# Fitting an antibody to a Pedobacter DUF4263 protein

How can an antibody grip a surface where acidic and basic side chains lie among aromatic rings? It must pair charges, cover nonpolar patches and satisfy any polar groups it buries. That is the problem posed by this site on a DUF4263 domain-containing protein from Pedobacter. All structures and outcomes here come from computational prediction, and real binding may differ.

Target sequence: MTIFEKIEKHQAERNYVKIKRDVGNKSYKLSHGYILDHSFDFILIIENDDFVFNGFQIFPIASIAKIRNNDYDQFFDGIMEQEGQKKLITIPHHIDLENWKTIFTSIKQTNLNCAIENENDDLFFFRIGEITKVKERSLKILNFDPAGYLDEEPTKIKYKEISAVSFDDNYTNTMSKYLRVRE

Starting antibody Fv: VH: EVQLVESGGGLIQPGGSLRLSCSASEFTLSDYDMTWVRQAPGKGLEWVSIIMGGVLTFYADSVKGRFSISRDDSRNTLYLQMNSLRAEDTAVYYCARISNRRGSGSSYTGLDIWGQGTMVTVSS VL: QSALTQPPSASGSPGQSVTISCTGTRSDKLDYNYVSWYQQHPGKAPKLIISEASKRPSGVPARFSGSKSGNRASLTVSGLQTEDEADYYCSSIGYKTQNEVFGTGTKVTVL

Modelled complex:
């Protein structure tokens, strides 16, 4: 079964999955939760770790090395069913997954801040804030730092540098209420 | 002169409690994020806790649930309440100020003012 | 608690240059310009000597310079003087945990 066929199956069946992602230079990241939607090139999940839903994540299907749904994952999913939590496997936003440009245009329309990452150990960055402009091959984001201080100017991010985007998670939404400007 | 002075260190038995104070001179504590950093004898620097915007508090995993950072704006003083002390908490404790002055395009500027430190020894 | 990786020691003769590295770990990577450097003489509090990866605070001699490329930052002390003999720590701050993480420290000896 190909990766794409597994995506179709687990999305349709609403299965809990753990997704191993190759983020370059043999750096691997694990995403876990439920598949909400996909396109030919991108996948949207709702993240769930330790029985807690925590926002949405989007990443390239090409980065997926493995999709896991073993006996442990099925047991976890059974508990989620017993707890009546699987009704929360949904997204109240329209996200067009055709390409990064359409993805960021969709996220910008939500008026939520988002986090954009390169998860490669050597090329690592984490940018978080408001999408200010979406261009053909890049975007601009008004980043805030770990202490909640807004940058003076938006930061340019090239789409080719992006390994994952997340939004509507507790950290991003909570920090967005306490943003500050240095003076 | 702009200054931080720690006090309240001493010798305590394991399981005991101490409250450290950090008095600020010539600047208003509430205008800055403030932090505690410790250094065990012969060891490196270790972050302990931060208070941000006067209300948001964060702790290193090693002290979470045992230590509490606070400030008293009327006394211009930062506190660290240390409970359930362990031998591994033995260190010089520094309070430090996170700079909030505008740099050229950067938001993080480092710990620009440090106190002289106060020694906490936890020994049976 | 994890620490950023620094060499345990470095040395040079007066007038030479010493460069100290600071490398992020898997859990605490260096990002943007969120890097500071501190100098600590024996028995003294640390002193900020580099902020924002490369900026010198007022009063810090021009012989101190910093840089960052990817997950690695460097402090260079050029024109080394006897008073530069001290311990040097890098630090960084990361998202989510609100941790300021210090490096393991480097003892600089002036020969």
């Amino acid at each position: 079964m190909t990766i794409f066929e597994k995506i179709e199956k687990h999305q349709a069946e609403r299965n809990y999955v753990k997704i191993k992602r190759d983020v370059g230079n043999k750096s691997y990241k694990l995403s876990h939760g439920y598949i909400l939607d996909h396109s030919f090139d991108f996948i949207l999940i709702i993240e769930n770790d330790d029985f807690v839903f925590n926002g949405f994540q989007i990443f390239p299907i090409a980065s997926i090395a493995k999709i896991r749904n073993n006996d442990y994952d099925q047991f976890f999913d059974g508990i989620m069913e017993q707890e009546g939590q699987k009704k929360l496997i949904t997204i109240p936003h329209h996200i067009d997954l055709e390409n990064w440009k359409t993805i960021f245009t969709s996220i910008k329309q939500t008026n939520l801040n988002c986090a954009i990452e390169n998860e490669n150990d050597d090329l690592f960055f984490f940018r978080i804030g408001e999408i200010t402009k979406v261009k053909e091959r890049s975007l601009k984001i008004l980043n805030f730092d770990p202490a909640g201080y807004l940058d003076e100017e938006p930061t340019k991010i090239k789409y080719k540098e992006i390994s994952a985007v997340s939004f509507d998670d507790n950290y991003t939404n909570t920090m967005s209420k306490y943003l500050r400007v240095r003076e | 002169e702009v200054q931080l002075v720690e006090s309240g260190g001493g010798l305590i038995q394991p399981g005991g409690s101490l409250r450290l104070s950090c008095s600020a001179s010539e600047f208003t504590l509430s205008d800055y994020d403030m932090t505690w950093v410790r250094q065990a004898p012969g060891k490196g620097l270790e972050w302990v806790s931060i208070i941000m915007g006067g209300v948001l508090t964060f702790y290193a995993d090693s002290v979470k649930g045992r230590f509490s950072i606070s400030r008293d704006d009327s006394r211009n003083t930062l506190y660290l309440q240390m409970n359930s002390l362990r031998a591994e908490d033995t260190a010089v404790y520094y309070c430090a100020r996170i700079s909030n002055r505008r740099g050229s395009g950067s938001s993080y500027t480092g710990l620009d003012i440090w106190g002289q430190g106060t020694m906490v020894t936890v020994s049976s | 608690q994890s620490a950023l990786t620094q060499p345990p020691s470095a040395s040079g003769s007066p007038g030479q240059s010493v460069t100290i590295s600071c490398t992020g770990t898997r859990s605490d990577k260096l990002d943007y310009n969120y890097v500071s450097w501190y100098q600590q003489h024996p028995g003294k509090a640390p002193k900020l000597i580099i902020s924002e990866a490369s900026k010198r605070p007022s009063g810090v001699p021009a012989r101190f310079s910093g840089s960052k490329s990817g997950n690695r930052a460097s402090l260079t002390v050029s024109g080394l003087q006897t008073e530069d003999e001290a311990d040097y720590y890098c630090s960084s701050i990361g998202y989510k945990t609100q941790n300021e993480v210090f490096g393991t420290g480097t003892k600089v000896t002036v020969l």

Binder residues are marked HC (heavy chain) or LC (light chain) and numbered sequentially along each chain. Unmarked residues belong to the target. Each mutant is built on and compared with the parent sequence, the best design so far.

## The CDR3 loops

What happens when HC R102K is paired with LC G94Q?

Result: The predicted effect is positive, and this mutant becomes the parent sequence. HC Lys102 keeps the arginine's packing and salt bridge with Glu152 and also lies against Arg182 and Glu183. Its slimmer tip may fit this charged patch more easily. LC residue 94 only grazes Pro146 before and after, though either swap could contribute.

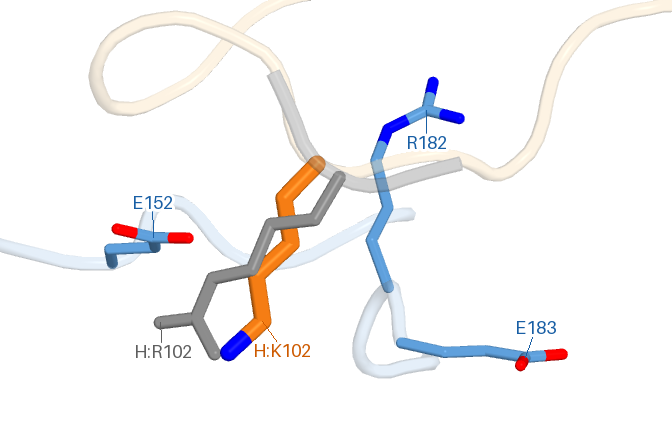
HC R102K beside Glu152, Arg182 and Glu183, with the old side chain gray, the new one orange and target residues blue. In every panel, a dashed line is a polar contact in that particular model; only those that persist from model to model count as bonds in the text.

How does HC CDR3 respond to two new charges, S106E and Y108R?

Result: The mutant scores far below the parent sequence. HC Ser106 rests against Asp151, whereas glutamate finds no stable partner, perhaps because the two acids repel. HC Arg108 packs against Arg182 and makes a backbone hydrogen bond with it, where tyrosine had little contact. Elsewhere, LC Asp31 loses its hydrogen bond to the Phe126 backbone.

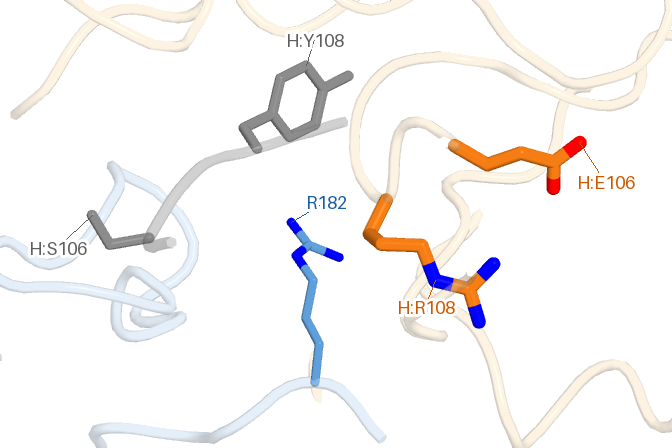
HC Y108R and S106E with Arg182, the old binder overlaid on the new pose.

What follows from HC N100E together with LC Y95S?

Result: A large predicted loss. LC Tyr95 lies against Phe126, Ile128, Asp145, Pro146 and Tyr171, and hydrogen-bonds to Asn143 and the Phe144 backbone. Serine, too small to fill that space, retains only Phe126. HC Glu100 gives up the asparagine's hydrogen bond to Glu183, a fellow acid that may repel it. Both swaps plausibly cost something.

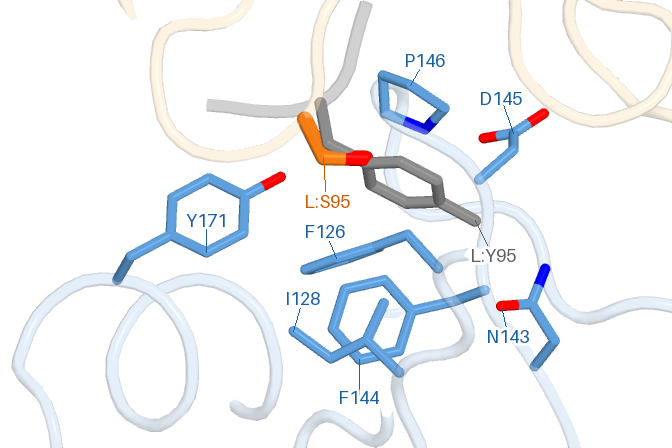
LC Y95S among Phe126, Ile128, Asn143, Phe144, Asp145, Pro146 and Tyr171.

## HC CDR2 and the surface from Ala147 to Tyr178

How do HC M52I, HC Y108A and LC I93L fare together?

Result: This is a better predicted binder, and all three swaps carry forward. HC Ile52 covers Ala147 as methionine did. LC Leu93 keeps the contact with Pro146 and extends to Ala147, while HC residue 108 stays marginal. Snugger nonpolar packing may outweigh the lost contact between LC Tyr32 and Arg127, but no single swap can be credited.

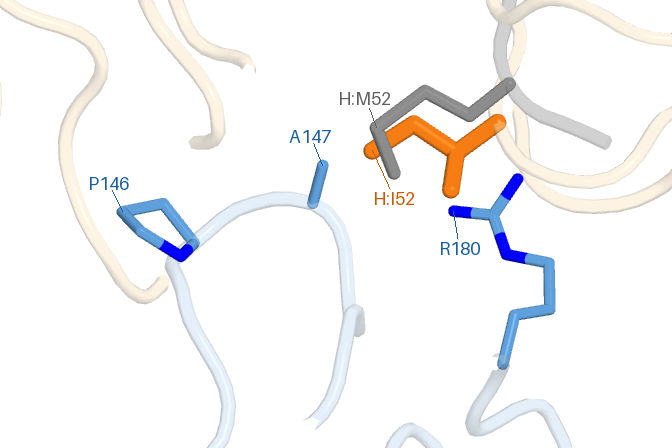
HC M52I near Pro146, Ala147 and Arg180.

What about HC L56I with LC L30Q and Y32W in CDR1?

Result: The modelled interaction gets much weaker. HC Leu56 packs against Tyr178, but isoleucine, which branches closer to the backbone, makes no lasting contact. HC Ile52 and HC Val55 also leave their partners. LC Trp32 settles against Phe124 instead of brushing Arg127, and LC residue 30 remains peripheral. The disengagement of HC CDR2 is a likely cost.

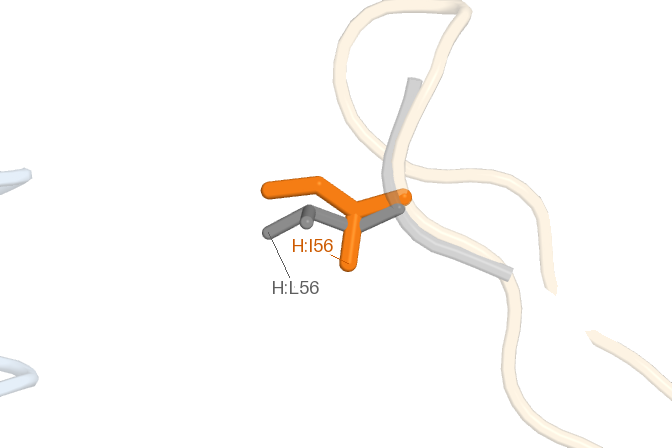
HC L56I, with the old binder overlaid on the new pose.

What is the effect of HC G53A with HC R101K?

Result: A predicted gain, giving a new parent sequence. HC Gly53 only skims Arg180, while alanine, with its added methyl group, packs against Tyr178. HC Lys101 forms a salt bridge with Glu183, which the arginine hardly reached. Either new contact could help, and LC Tyr32 also returns to Arg127.

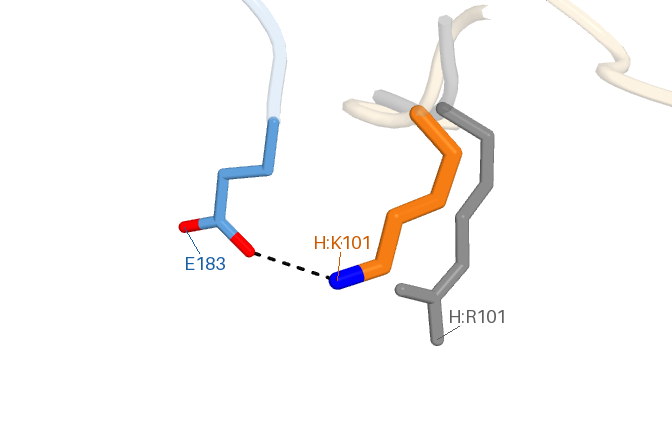
HC R101K beside Glu183.

Where does HC L56G lead when combined with HC T109R in CDR3?

Result: To a far poorer predicted binder. Glycine has no side chain to replace the packing of HC Leu56 against Met175 and Tyr178, and HC Ile52 and HC Ala53 lose their contacts too. HC Arg109, unlike the marginal threonine, forms salt bridges with Asp145 and Asp151, but sits near the similarly charged Arg182. Those bridges apparently cannot offset the other changes.

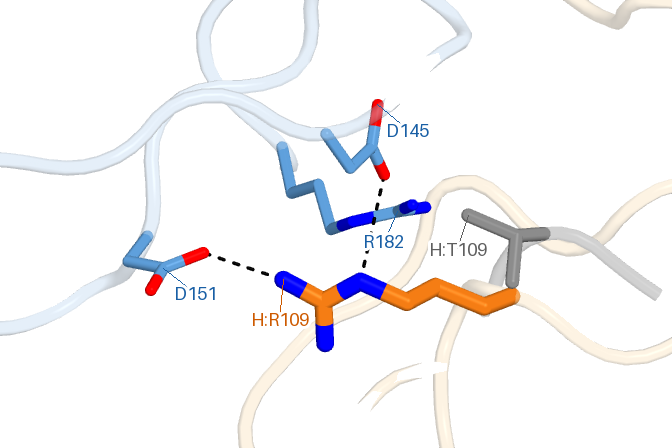
HC T109R with Asp145, Asp151 and Arg182.

## LC CDR1 and its partners across the interface

What do LC L30R and Y34F do as a pair?

Result: The predicted effect is strongly negative. LC Phe34 still covers Asp145 and Pro146 but lacks the hydroxyl that bonds to Asn143. LC residue 30 remains at the fringe of Phe124, yet its neighbours suffer: LC Lys29 loses its salt bridge to Asp121, and LC Asp31 its bond to Phe126. Both the missing hydroxyl and a disturbed loop may matter.

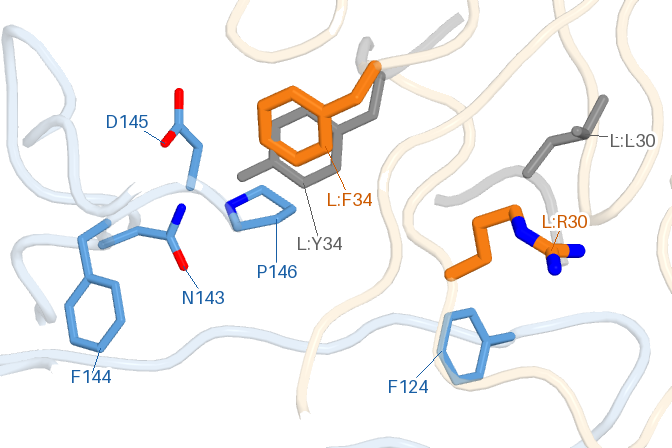
LC Y34F and L30R with Phe124, Asn143, Phe144, Asp145 and Pro146.

How does the combination of HC V55T, LC Y32F and LC L93S compare?

Result: It scores well below the parent sequence. The more polar HC Thr55 largely lets go of Tyr178, which valine packs against. LC Phe32 loses the tyrosine's contact with Arg127, and LC Ser93 still meets Pro146 but offers less nonpolar surface. The binder shifts on the target, so blame is hard to assign.

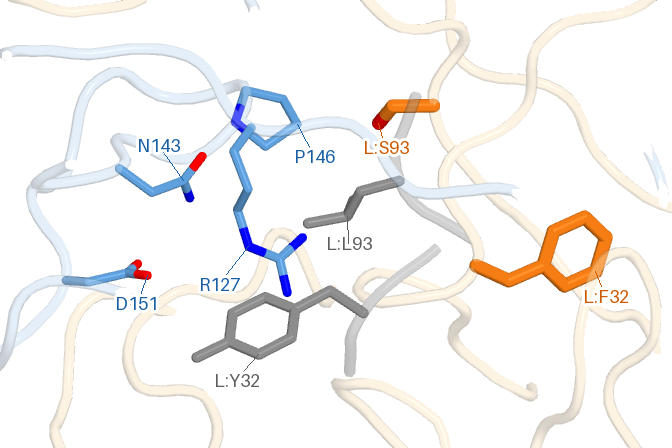
LC L93S and Y32F with Arg127, Asn143, Pro146 and Asp151.

What comes of introducing lysines through HC L56K and LC Y32K?

Result: The modelled interaction becomes far weaker. HC Lys56 abandons Met175 and Tyr178, a largely nonpolar patch that probably suits a charge poorly, and HC Ile52 and HC Ala53 disengage again. LC Lys32 lies against Phe126 rather than Arg127, whose positive charge may deter it.

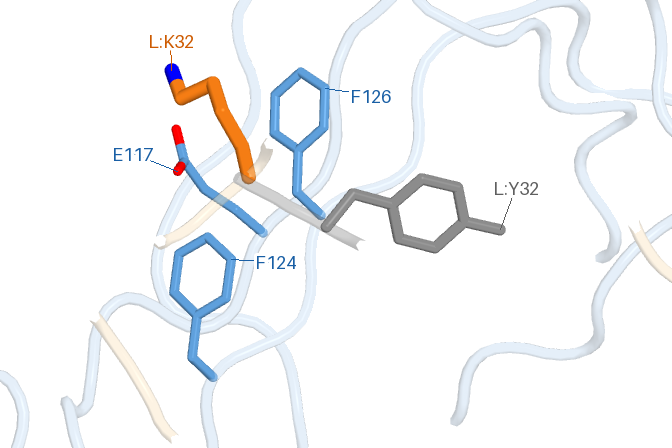
LC Y32K with Glu117, Phe124 and Phe126, the old binder overlaid on the new pose.

What happens with HC L56F, LC R26W and LC L93T?

Result: The predicted loss is large. HC Phe56 keeps Tyr178 but not Met175, and HC Ala53 and HC Val55 come away from Tyr178, suggesting that the ring fits awkwardly. Neutral LC Trp26 cannot reproduce the arginine's salt bridge to Asp121 and holds no contact. LC Thr93, like leucine, touches Pro146.

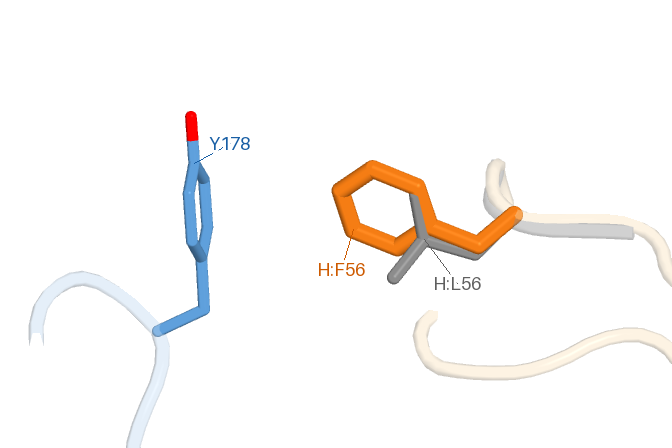
HC L56F beside Tyr178, with the old binder overlaid on the new pose.

How does LC Y34K perform alongside HC A108V?

Result: This is a much poorer predicted binder. LC Lys34 gains a salt bridge to Asp145, but forfeits the tyrosine's Asn143 hydrogen bond and Pro146 packing, and brings its charge close to Arg182. HC residue 108 only brushes Arg182 either way. The ion pair seems an inadequate substitute for the ring and hydroxyl.

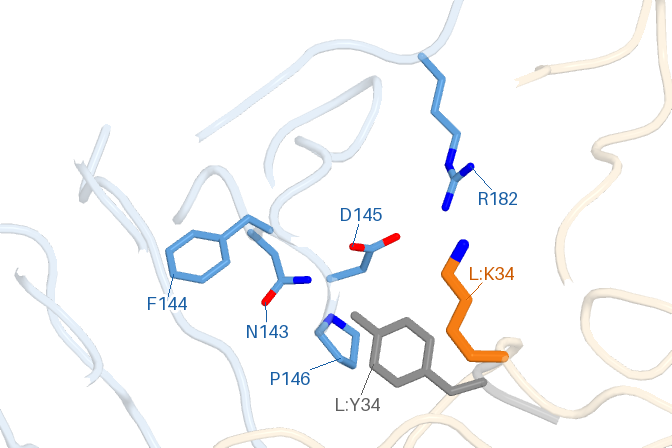
LC Y34K among Asn143, Phe144, Asp145, Pro146 and Arg182.

And if HC A108V comes with LC Y32S and Y34W?

Result: The predicted effect is negative. LC Trp34 covers Asp145, Pro146 and Ala147 but misses the bond to Asn143. LC Ser32 touches Pro146 instead of Arg127, and LC Asp31 loses its Arg127 salt bridge and Phe126 hydrogen bond. HC Val108 now packs against Arg182, with a backbone hydrogen bond. The added contacts may not repay the lost polar ones.

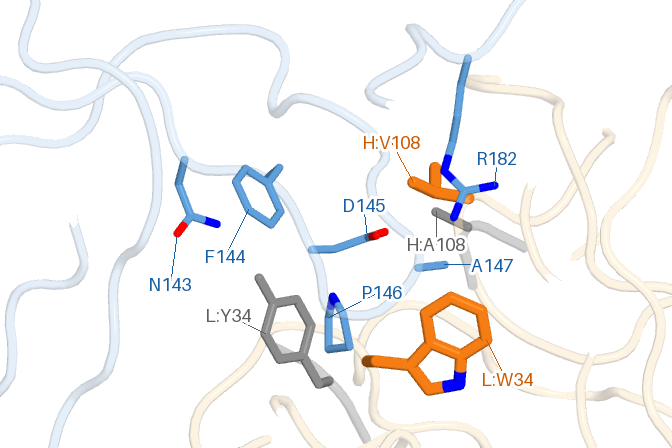
LC Y34W and HC A108V with Asn143, Phe144, Asp145, Pro146, Ala147 and Arg182.

What changes with LC L30D and Q94G, which restores the original glycine?

Result: The mutant scores far below the parent sequence. Old and new residues alike have only glancing contact, LC 30 with Phe124 and LC 94 with Pro146, so their contacts do not explain the outcome. HC Ile52, HC Ala53 and HC Val55 all disengage, hinting at an indirect effect through loop shape.

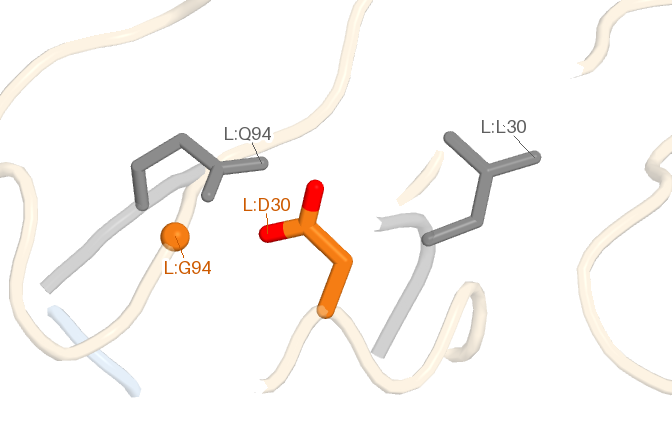
LC L30D and Q94G, with the old binder overlaid on the new pose.

## The whole interface

The best design carries HC M52I, G53A, R101K, R102K and Y108A with LC I93L and G94Q. It is a far better predicted binder than the starting antibody, and its modelled interface is confident.

Final sequence: VH: EVQLVESGGGLIQPGGSLRLSCSASEFTLSDYDMTWVRQAPGKGLEWVSIIIAGVLTFYADSVKGRFSISRDDSRNTLYLQMNSLRAEDTAVYYCARISNKKGSGSSATGLDIWGQGTMVTVSS VL: QSALTQPPSASGSPGQSVTISCTGTRSDKLDYNYVSWYQQHPGKAPKLIISEASKRPSGVPARFSGSKSGNRASLTVSGLQTEDEADYYCSSLQYKTQNEVFGTGTKVTVL

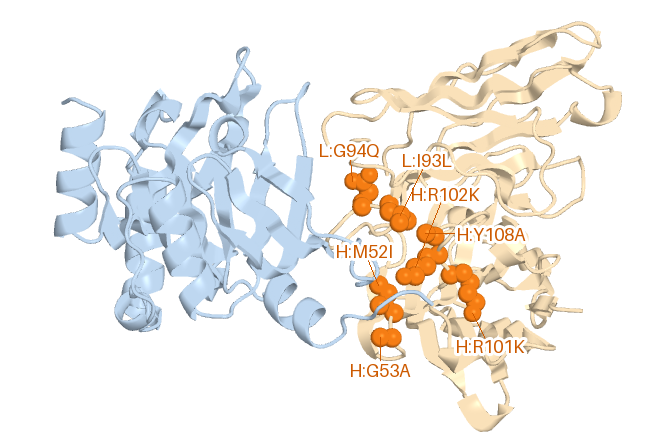
The final complex, with the target pale blue, the binder pale orange and side chains that differ from the start as orange spheres.

Because swaps came in groups, the preferences at individual positions are inferences. At the centre, the predictions favor tyrosines: LC Tyr95 fills the space among Phe126, Ile128, Pro146 and Tyr171, while LC Tyr34 covers Pro146 and bonds to Asn143. Around them they favor aliphatic side chains, with LC Leu93 on Pro146, HC Ile52 on Ala147, and HC Ala53, Val55 and Leu56 on Tyr178. The leucine at HC 56 also reaches Met175.

At the edges, they favor complementary charges: HC Lys101 with Glu183, HC Lys102 with Glu152, HC Asp33 with Arg180, LC Arg26 and Lys29 with Asp121, and LC Asp31 with Arg127.

They disfavor acids at HC 100 and 106, small polar residues at LC 93 and 95, and basic residues that reach Asp145 while crowding Arg182. Every mutant replacing HC Leu56, LC Leu30, LC Tyr32 or LC Tyr34 shows a predicted loss, so these are best kept, even LC Leu30, which scarcely meets the target.